Nanobody design against the serine/threonine-protein kinase BtrW

The binder covers a surface of BtrW, a kinase from Alphaproteobacteria, where a helix runs alongside a strand near the N-terminus. In the starting nanobody, CDR1 and CDR2 face the helix, while the long CDR3 follows the strand. All structures and outcomes here come from computation, not from measurement.

Target sequence: MPHAVDVRIRNDVSDIVILRDTLDHLAREFGIPQRALTQLQVALDEVASNVIKYSWDDGGPHEFLVRIIVQPDRVDLELFDDGREFDPVTALPPTQPAAGQRPRPGGLGIHLIKQLVDRFAYERIDGRNHTTLSKTCEVGTAVQRSEE

Starting nanobody: QVQLQESGGGLVQPGSSLRLSCAASGFYSDLSYDHWVRQAPGKGPEWVSIIFGSSGTKNYATSVKGRFSISRDNPSKTLYLQMNSLRPEDSAVYYCARQQLIISEDSPFGPPPYYRGQGTQVTVSS

Folding the sequences together gives this model.
């Protein structure tokens, strides 16, 4: 049976730790494999950071919703925000640095997400951005402790 | 309906310590995030600290790291902020807040419950 958790996140980078800790908790509770957990955490950090940094220009307080769904054969992450319309899935990756040049800061995030997860999708629904990340993995019961 | 009640504020001299408490009533599970936020007159809210109820993971704003300590007692549903080496710039109304997360076997959609108290005043003056 799927297990789902919804999490409210402020448009403040200090809230990203909430997403990391929630995923860690779900991984211990339901047995998300460590490699998939790490890939999901990196991908979610990047997508959530982009929502925080770019979805609103007014400098005011905003929130968005992150849904984490643990299935026997995958983990799904969904983000819902009421910011400006922007499709991160079709955005062009930044230019790779030429040999001998320093890498550009912050330029590879969307390309990295596409390499970490098995599905990266976007749609605009009822005035909200809806971003989905999915990672296929065998989810099972974590190693049980013999006592508390 | 969950309610949060802060206490422990007051008027103190620089260098003093105070311990703030935040008592919760209503539903509770370990899967929750508790925050302390403060707001000085004429300024926007400033995040102070966070604790995850299950793991006990903590984080602090740079302005208070090393001086403030967040803790939580899950059986009594009480959040604490120990404030040491207080400075005049720590003067503010301090609020606690709680995001209670719920694991569902259906596909829930909607924001989880988020609760905030009415605040307690801390004033640090010479």
């Amino acid at each position: 049976m799927p297990h789902a958790v919804d999490v409210r996140i402020r448009n403040d980078v200090s809230d990203i730790v909430i997403l990391r800790d929630t995923l860690d908790h779900l991984a211990r509770e339901f047995g998300i494999p460590q490699r998939a957990l790490t890939q999901l955490q990196v991908a979610l950090d990047e997508v959530a950071s982009n929502v925080i940094k770019y979805s609103w220009d007014d400098g005011g307080p905003h929130e968005f919703l992150v849904r984490i769904i643990v299935q026997p054969d995958r983990v799904d992450l969904e983000l819902f925000d009421d910011g400006r319309e922007f499709d991160p899935v079709t955005a062009l990756p930044p230019t790779q640095p030429a040999a001998g040049q320093r890498p550009r800061p912050g330029g590879l995030g969307i390309h990295l997400i596409k390499q970490l997860v098995d599905r990266f999708a976007y749609e605009r629904i009822d005035g909200r951005n809806h971003t989905t990340l999915s990672k296929t993995c065998e989810v099972g019961t974590a190693v049980q402790r013999s006592e508390e | 309906q969950v309610q949060l009640q802060e206490s422990g504020g007051g008027l103190v001299q620089p260098g003093s310590s105070l311990r703030l408490s935040c008592a919760a009533s209503g539903f509770y599970s370990d899967l929750s995030y508790d925050h302390w936020v403060r707001q000085a007159p004429g300024k926007g809210p400033e995040w102070v600290s966070i604790i995850f109820g299950s793991s006990g993971t903590k984080n602090y704003a740079t302005s208070v790291k090393g001086r403030f300590s967040i803790s939580r007692d899950n059986p009594s549903k009480t959040l604490y902020l120990q404030m040491n080496s207080l400075r005049p710039e720590d003067s503010a109304v301090y609020y606690c807040a709680r995001q209670q997360l719920i694991i569902s076997e259906d596909s829930p959609f909607g924001p989880p419950p988020y609760y905030r108290g009415q605040g307690t005043q801390v004033t640090v003056s010479s």

Numbering is sequential along each chain and follows no antibody scheme. Each step edits the incumbent, the best binder so far, and is compared with it.

1. The edit is E105R, in CDR3, where Glu105 rests against target His3. The swap is predicted to be tolerated but brings no clear gain, so the starting design remains the incumbent. Arg105 also lies against His3, and binder Pro108 picks up packing against target Arg67. Since opposite charges do about equally well, charge probably matters little here.

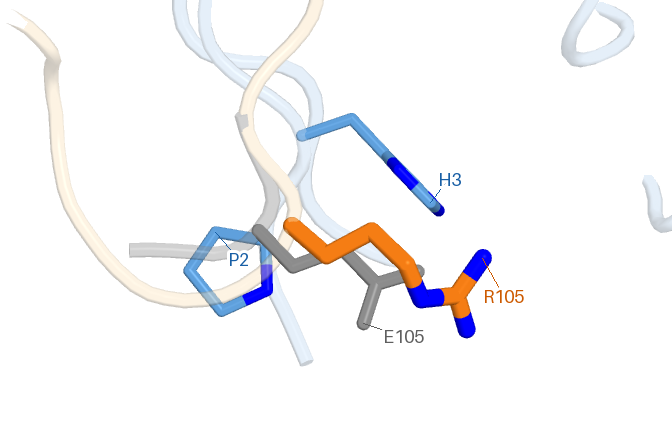
E105R beside target Pro2 and His3, with the old side chain in gray, the new one in orange and target residues in blue. In every panel, a dashed line is a polar contact in that particular model; the text goes by what most predictions agree on, which may be fewer bonds.

2. L101Y+P112Y changes two CDR3 residues along the strand: Leu101 touches target Val5 and Val7, and Pro112 covers target Asp6, Val7 and Arg8. The variant scores far below the incumbent and is dropped. It has no reliable predicted placement on the target. Tyrosine may be too bulky for one or both sites, but the two effects cannot be separated.

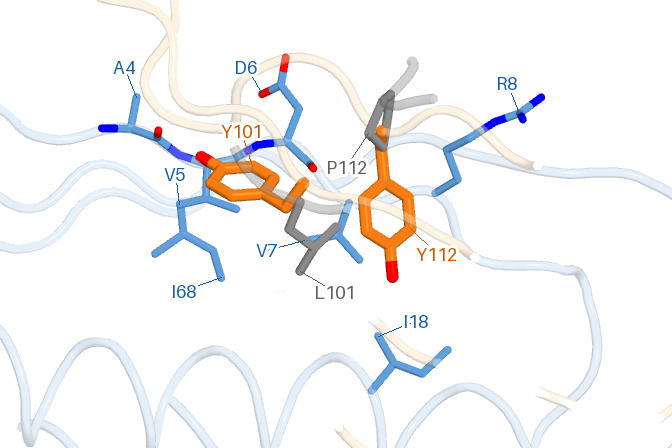
L101Y+P112Y overlaid on the incumbent's pose, with target Ala4 through Arg8, Ile18 and Ile68.

3. L31N+L101V alters Leu31 in CDR1, which leans on target His25, and Leu101, which meets target Val5 and Val7. The pair is predicted to be severely damaging, and both leucines stay. The new contacts are too uncertain to read. Both edits reduce nonpolar surface, so lost packing at either site is a plausible cause.

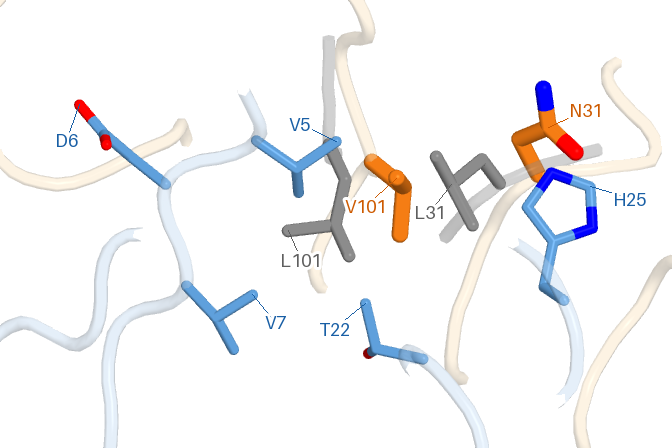
L31N+L101V with target Val5, Asp6, Val7, Thr22 and His25.

4. F109N replaces a CDR3 phenylalanine that only grazes target Asp6 and Arg67. The edit is predicted to be advantageous and enters the incumbent. Asn109 makes no persistent contact with the target, so the contacts do not explain the gain. A large hydrophobic ring may simply be a poor fit beside these charged residues.

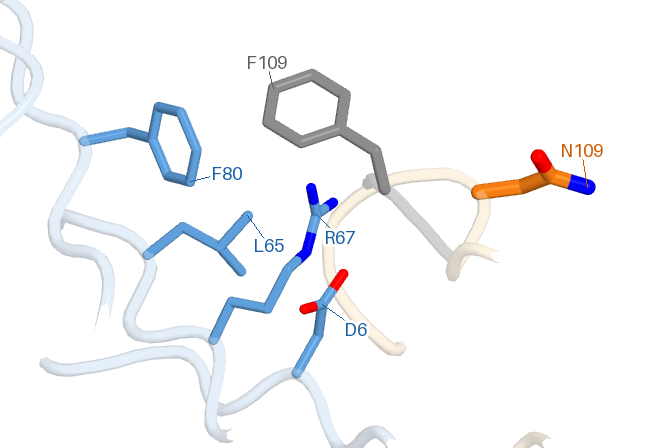
F109N near target Asp6, Leu65, Arg67 and Phe80.

5. L31I+Y33F+F52S changes residues facing the helix. In CDR1, Leu31 touches target His25, while Tyr33 packs against target Ile18 and Asp21 and hydrogen-bonds to Thr22 and the helix backbone. Phe52, in CDR2, lies against Asp21. The variant scores above the incumbent and replaces it. Ile31 and Phe33 preserve the packing, although the tyrosine's hydrogen bonds are gone, and Ser52 hydrogen-bonds to Asp21. Binder Thr57 and Asn59 gain contact with target Val17 and Ser14, respectively, and binder Ser104 adds a hydrogen bond to the backbone of target Ala4. A hydroxyl probably suits the Asp21 carboxylate better than a phenyl ring does, though no single edit can be credited.

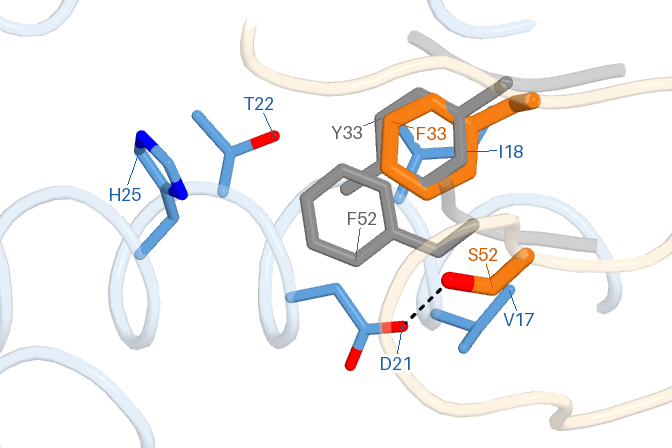
Y33F+F52S with target Val17, Ile18, Asp21, Thr22 and His25.

6. P108N+P113G replaces two CDR3 prolines. Pro108 sits against target Ala4, Asp6 and Arg67, whereas Pro113 has no lasting target contact. The edits are predicted to destabilize the complex greatly and are set aside. No dependable binding geometry emerges. Proline restricts the backbone, so a looser loop could be responsible, as could the loss of Pro108's packing.

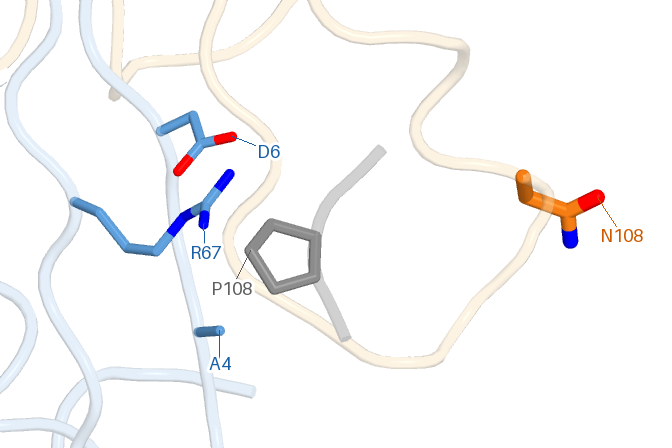
P108N overlaid on the incumbent's pose, with target Ala4, Asp6 and Arg67.

7. S54N+T57E+Q99Y spans two loops. In CDR2, Ser54 brushes target Asp21, and Thr57 touches target Val17 and hydrogen-bonds to Arg20. In CDR3, Gln99 lies against target Arg8 and hydrogen-bonds to its backbone. This step scores far below the incumbent, which stands. The variant cannot be placed with confidence, leaving the cause open. Losing the glutamine's backbone bond is one candidate, and adding an acid near the helix's aspartates is another.

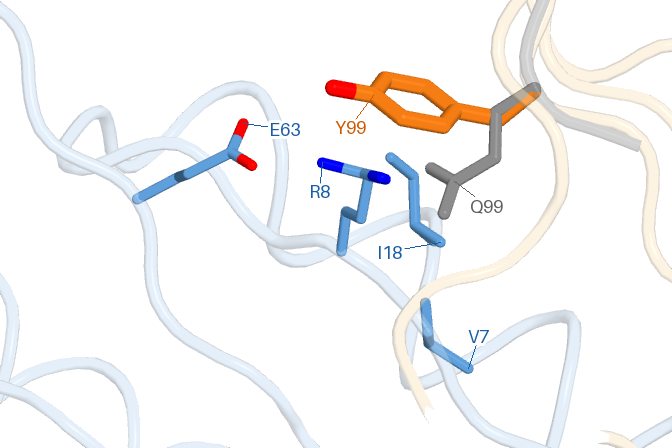
Q99Y overlaid on the incumbent's pose, with target Val7, Arg8, Ile18 and Glu63.

8. I103V+P108V+P112R falls entirely in CDR3. Ile103 reaches target Leu26 and Phe30, Pro108 meets target Ala4, Asp6 and Arg67, and Pro112 covers target Asp6 through Arg8, with a hydrogen bond from its backbone to Arg8. The combination is predicted to be highly damaging and is discarded. Its position on the target is unresolved. Reduced hydrophobic packing, a more flexible loop and repulsion between binder Arg112 and target Arg8 could each contribute.

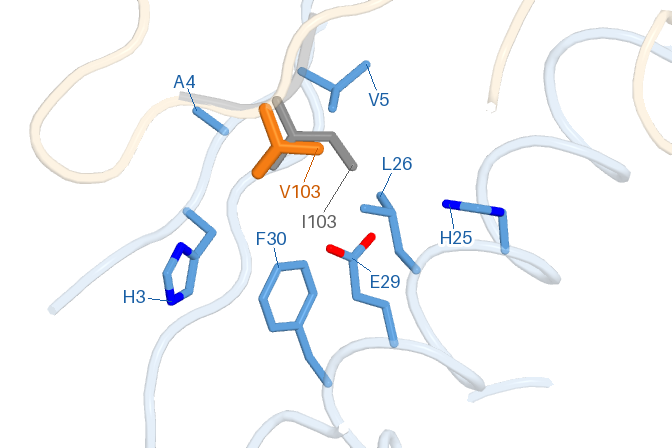
I103V among target residues including Val5, His25, Leu26 and Phe30.

9. I103T changes only the isoleucine that contacts target Leu26 and Phe30. The variant scores far below the incumbent, so Ile103 stays. There is no trustworthy pose to inspect, but the effect belongs to this position alone. Threonine is shorter and carries a hydroxyl, which probably makes it a poor partner for this hydrophobic patch.

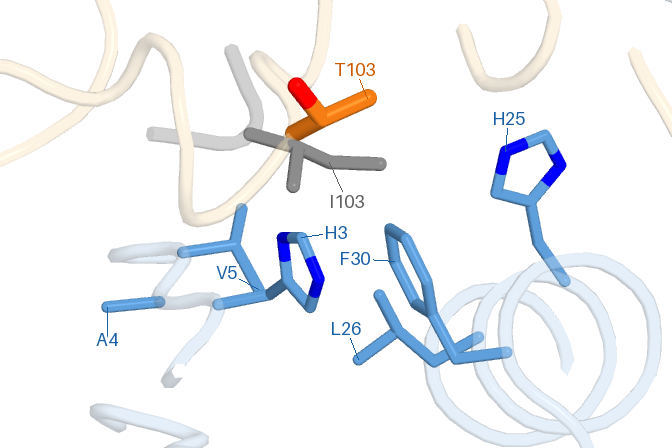
I103T overlaid on the incumbent's pose, with target residues including Val5, Leu26 and Phe30.

10. P112H replaces the proline lying across target Asp6, Val7 and Arg8. The edit is predicted to destabilize the complex and is not kept. His112 retains the hydrogen bond from its backbone to Arg8 but loses the packing. The compact proline ring seems to fit this stretch of strand better than larger side chains, in line with the combinations containing tyrosine or arginine here.

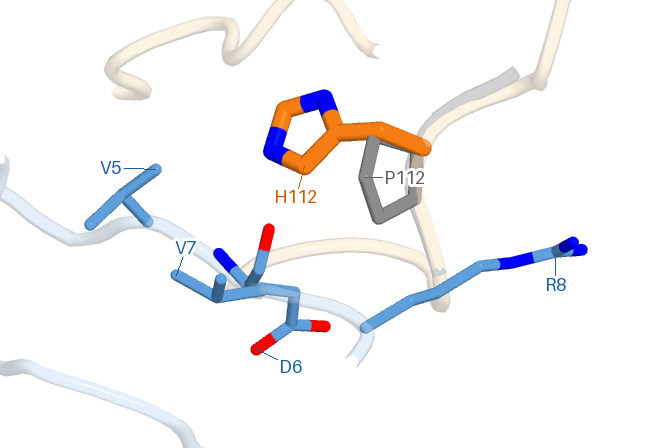
P112H with target Val5, Asp6, Val7 and Arg8.

11. I31T edits the CDR1 isoleucine resting on target His25. It is predicted to be strongly damaging, and the incumbent is unchanged. The modelled placement is too uncertain to assign contacts. Leucine and isoleucine both pack here, while variants with threonine or asparagine fare badly, which suggests a need for a sizeable nonpolar side chain against the histidine ring.

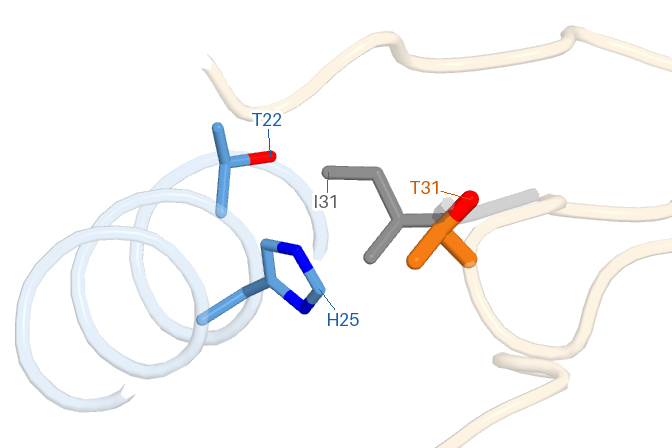
I31T overlaid on the incumbent's pose, with target Thr22 and His25.

12. D30S+H35R alters two CDR1 residues with only marginal contacts: Asp30 near target His25, and His35 near target Arg10, Asp15 and Ile18. The pair scores below the incumbent and is dropped. Ser30 stays at the fringe of His25. Arg35 forms a salt bridge with Asp15 but also comes close to the positive Arg10, and that repulsion may outweigh the attraction.

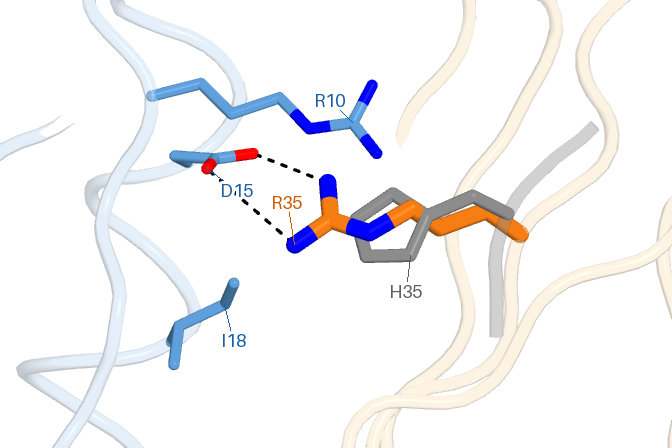
H35R with target Arg10, Asp15 and Ile18.

13. Q99M+I102V changes, in CDR3, the glutamine that packs against target Arg8 and bonds to its backbone, and an isoleucine that skims target Ala4 and Val5. The edits are predicted to destabilize the complex severely, and neither is kept. Val102 remains peripheral, while Met99 contacts target Ile18 instead of Arg8. Binder Ile50 gains contact with target Val17, but binder Ser104 loses its side-chain bond to Ala4 and binder Pro112 its packing against Arg8. Methionine cannot reproduce the amide's hydrogen bond, making Q99M the likelier cause, although it is not tested alone.

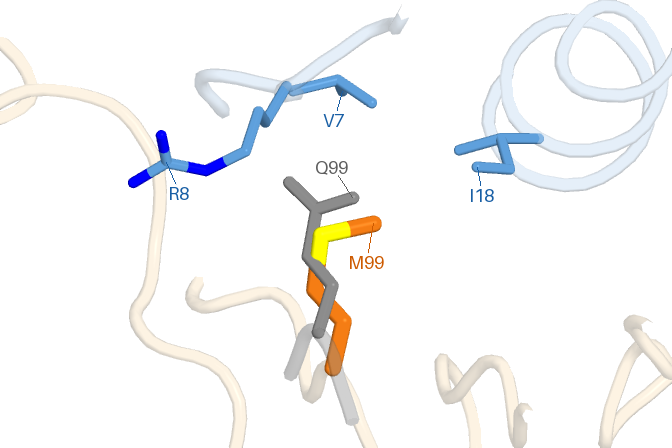
Q99M with target Val7, Arg8 and Ile18.

14. S104T+N109P edits CDR3 beside the strand. Ser104 hydrogen-bonds to the backbone of target Ala4 through both its backbone and its side chain, and Asn109 only just reaches target Asp6. The pair is predicted to stabilize the complex and is carried forward. Thr104 preserves the bonding, and Pro109 now lies against target Ala4, Val5 and Asp6. Added packing and a stiffer loop could explain the gain, though threonine may also contribute.

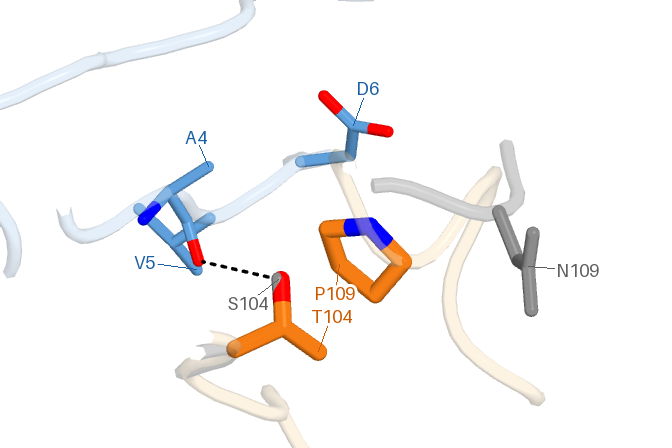
S104T+N109P with target Ala4, Val5 and Asp6.

15. S54Y+D106G replaces Ser54 in CDR2, in faint contact with target Asp21, and Asp106 in CDR3, which touches target Met1 and shares a backbone hydrogen bond with target Pro2. The variant scores above the incumbent and takes its place. Tyr54 lies along target Asp21, Asp24 and His25 and hydrogen-bonds to Asp24 and Arg28. Gly106 gives up the Met1 contact but keeps the backbone bond, and binder Ile103 gains packing against target Val5. Wider coverage of the helix by the tyrosine's ring and hydroxyl is a likely reason, but the glycine's share is unknown.

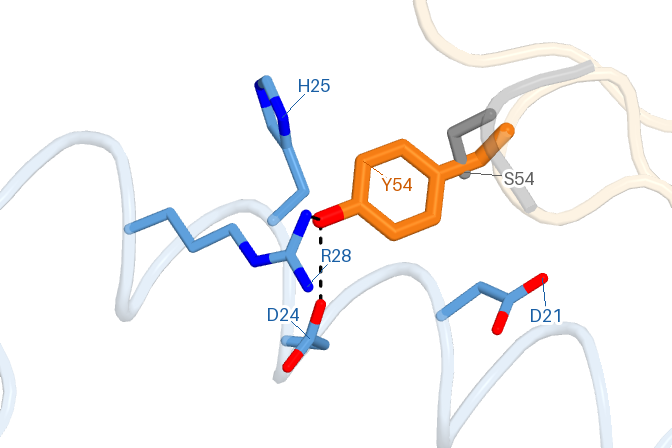
S54Y with target Asp21, Asp24, His25 and Arg28.

16. S52G+Y114L changes the CDR2 serine bonded to target Asp21 and the CDR3 tyrosine packed against target Arg8. This step is predicted to be damaging, so the incumbent holds. Gly52 and Leu114 scarcely reach those partners. Binder Tyr54 gains packing against target Arg28 but loses its Asp21 contact and its bond to target Asp24, and binder Asn59 loses a bond to the backbone of target Ser14. The cost may come from the helix, the strand or both.

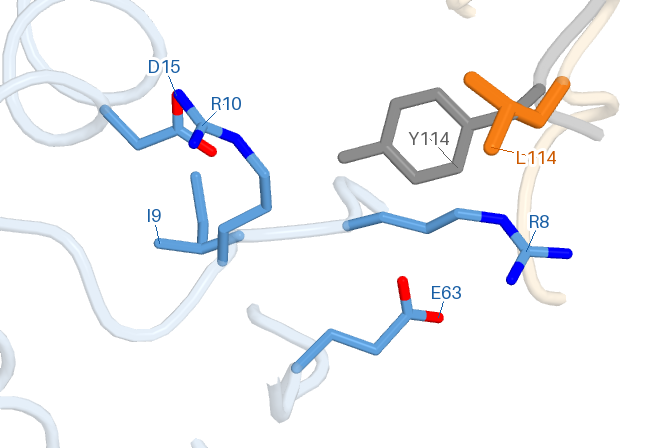
Y114L with target Arg8, Ile9, Arg10, Asp15 and Glu63.

17. S107K replaces a CDR3 serine that lightly brushes target Ala4. The variant scores about level with the incumbent and is not adopted. Lys107 finds no consistent partner, while binder Ile31 adds contact with target Thr22. The lysine probably points into solvent, where its length and charge make little difference.

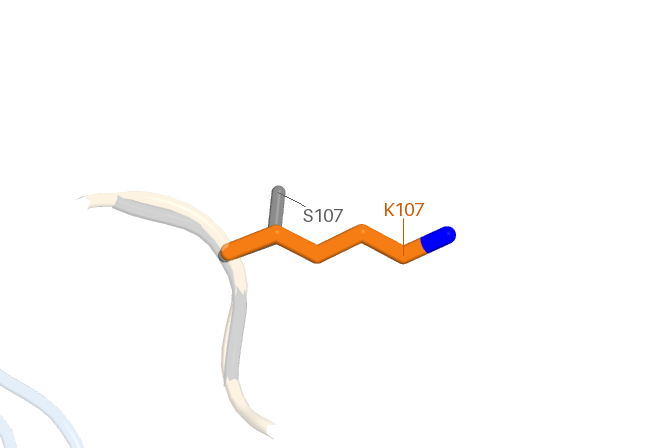
S107K, with no target residue close enough to be drawn.

The best design overall is the incumbent from step 15, which scores far above the starting nanobody and has a confidently predicted interface. It carries L31I+Y33F+F52S+S54Y+S104T+D106G+F109P, with position 109 reaching proline by way of asparagine.

Final nanobody: QVQLQESGGGLVQPGSSLRLSCAASGFYSDISFDHWVRQAPGKGPEWVSIISGYSGTKNYATSVKGRFSISRDNPSKTLYLQMNSLRPEDSAVYYCARQQLIITEGSPPGPPPYYRGQGTQVTVSS

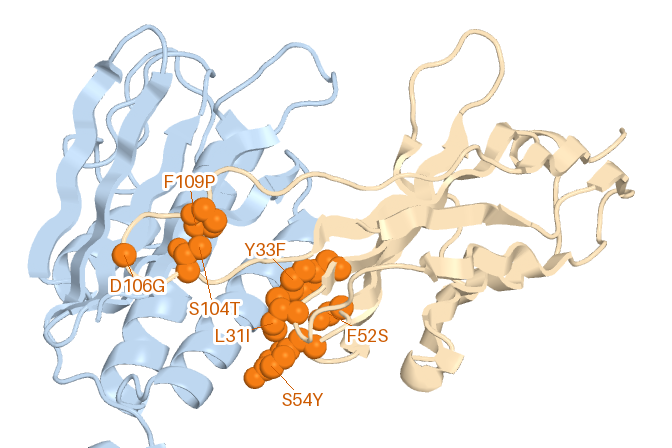
The final complex, with the target in pale blue, the binder in pale orange and side chains that differ from the start as orange spheres.

Against the BtrW helix, the predictions favor nonpolar packing bordered by hydroxyl groups. Binder position 31 suits isoleucine or leucine against target His25, binder Phe33 and Ile50 cover target Ile18, and binder Ile103 links target Leu26 and Phe30 to Val5 on the strand. On the polar side, binder Ser52 and Ser55 bond to target Asp21, and binder Tyr54 reaches target Asp24 and Arg28.

Along the strand, they favor backbone hydrogen bonds and a proline-rich CDR3. Binder Gln99, Thr104 and Gly106 bond to the backbones of target Arg8, Ala4 and Pro2, respectively. Binder Leu101 covers target Val5 and Val7, binder Pro108, Pro109 and Pro112 lie against the strand, and binder Tyr114 meets target Arg8. Single edits give the clearest support for Ile31, Ile103 and Pro112, while most other preferences rest on combined edits or modelled contacts.

The predictions argue against small polar residues at binder positions 31 and 103, bulky replacements for Pro112 and phenylalanine at 109. More tentatively, they disfavor losing the Gln99 amide or placing a positive charge beside target Arg10. Binder positions 105 and 107 tolerate a positive side chain, with no clear predicted gain in binding.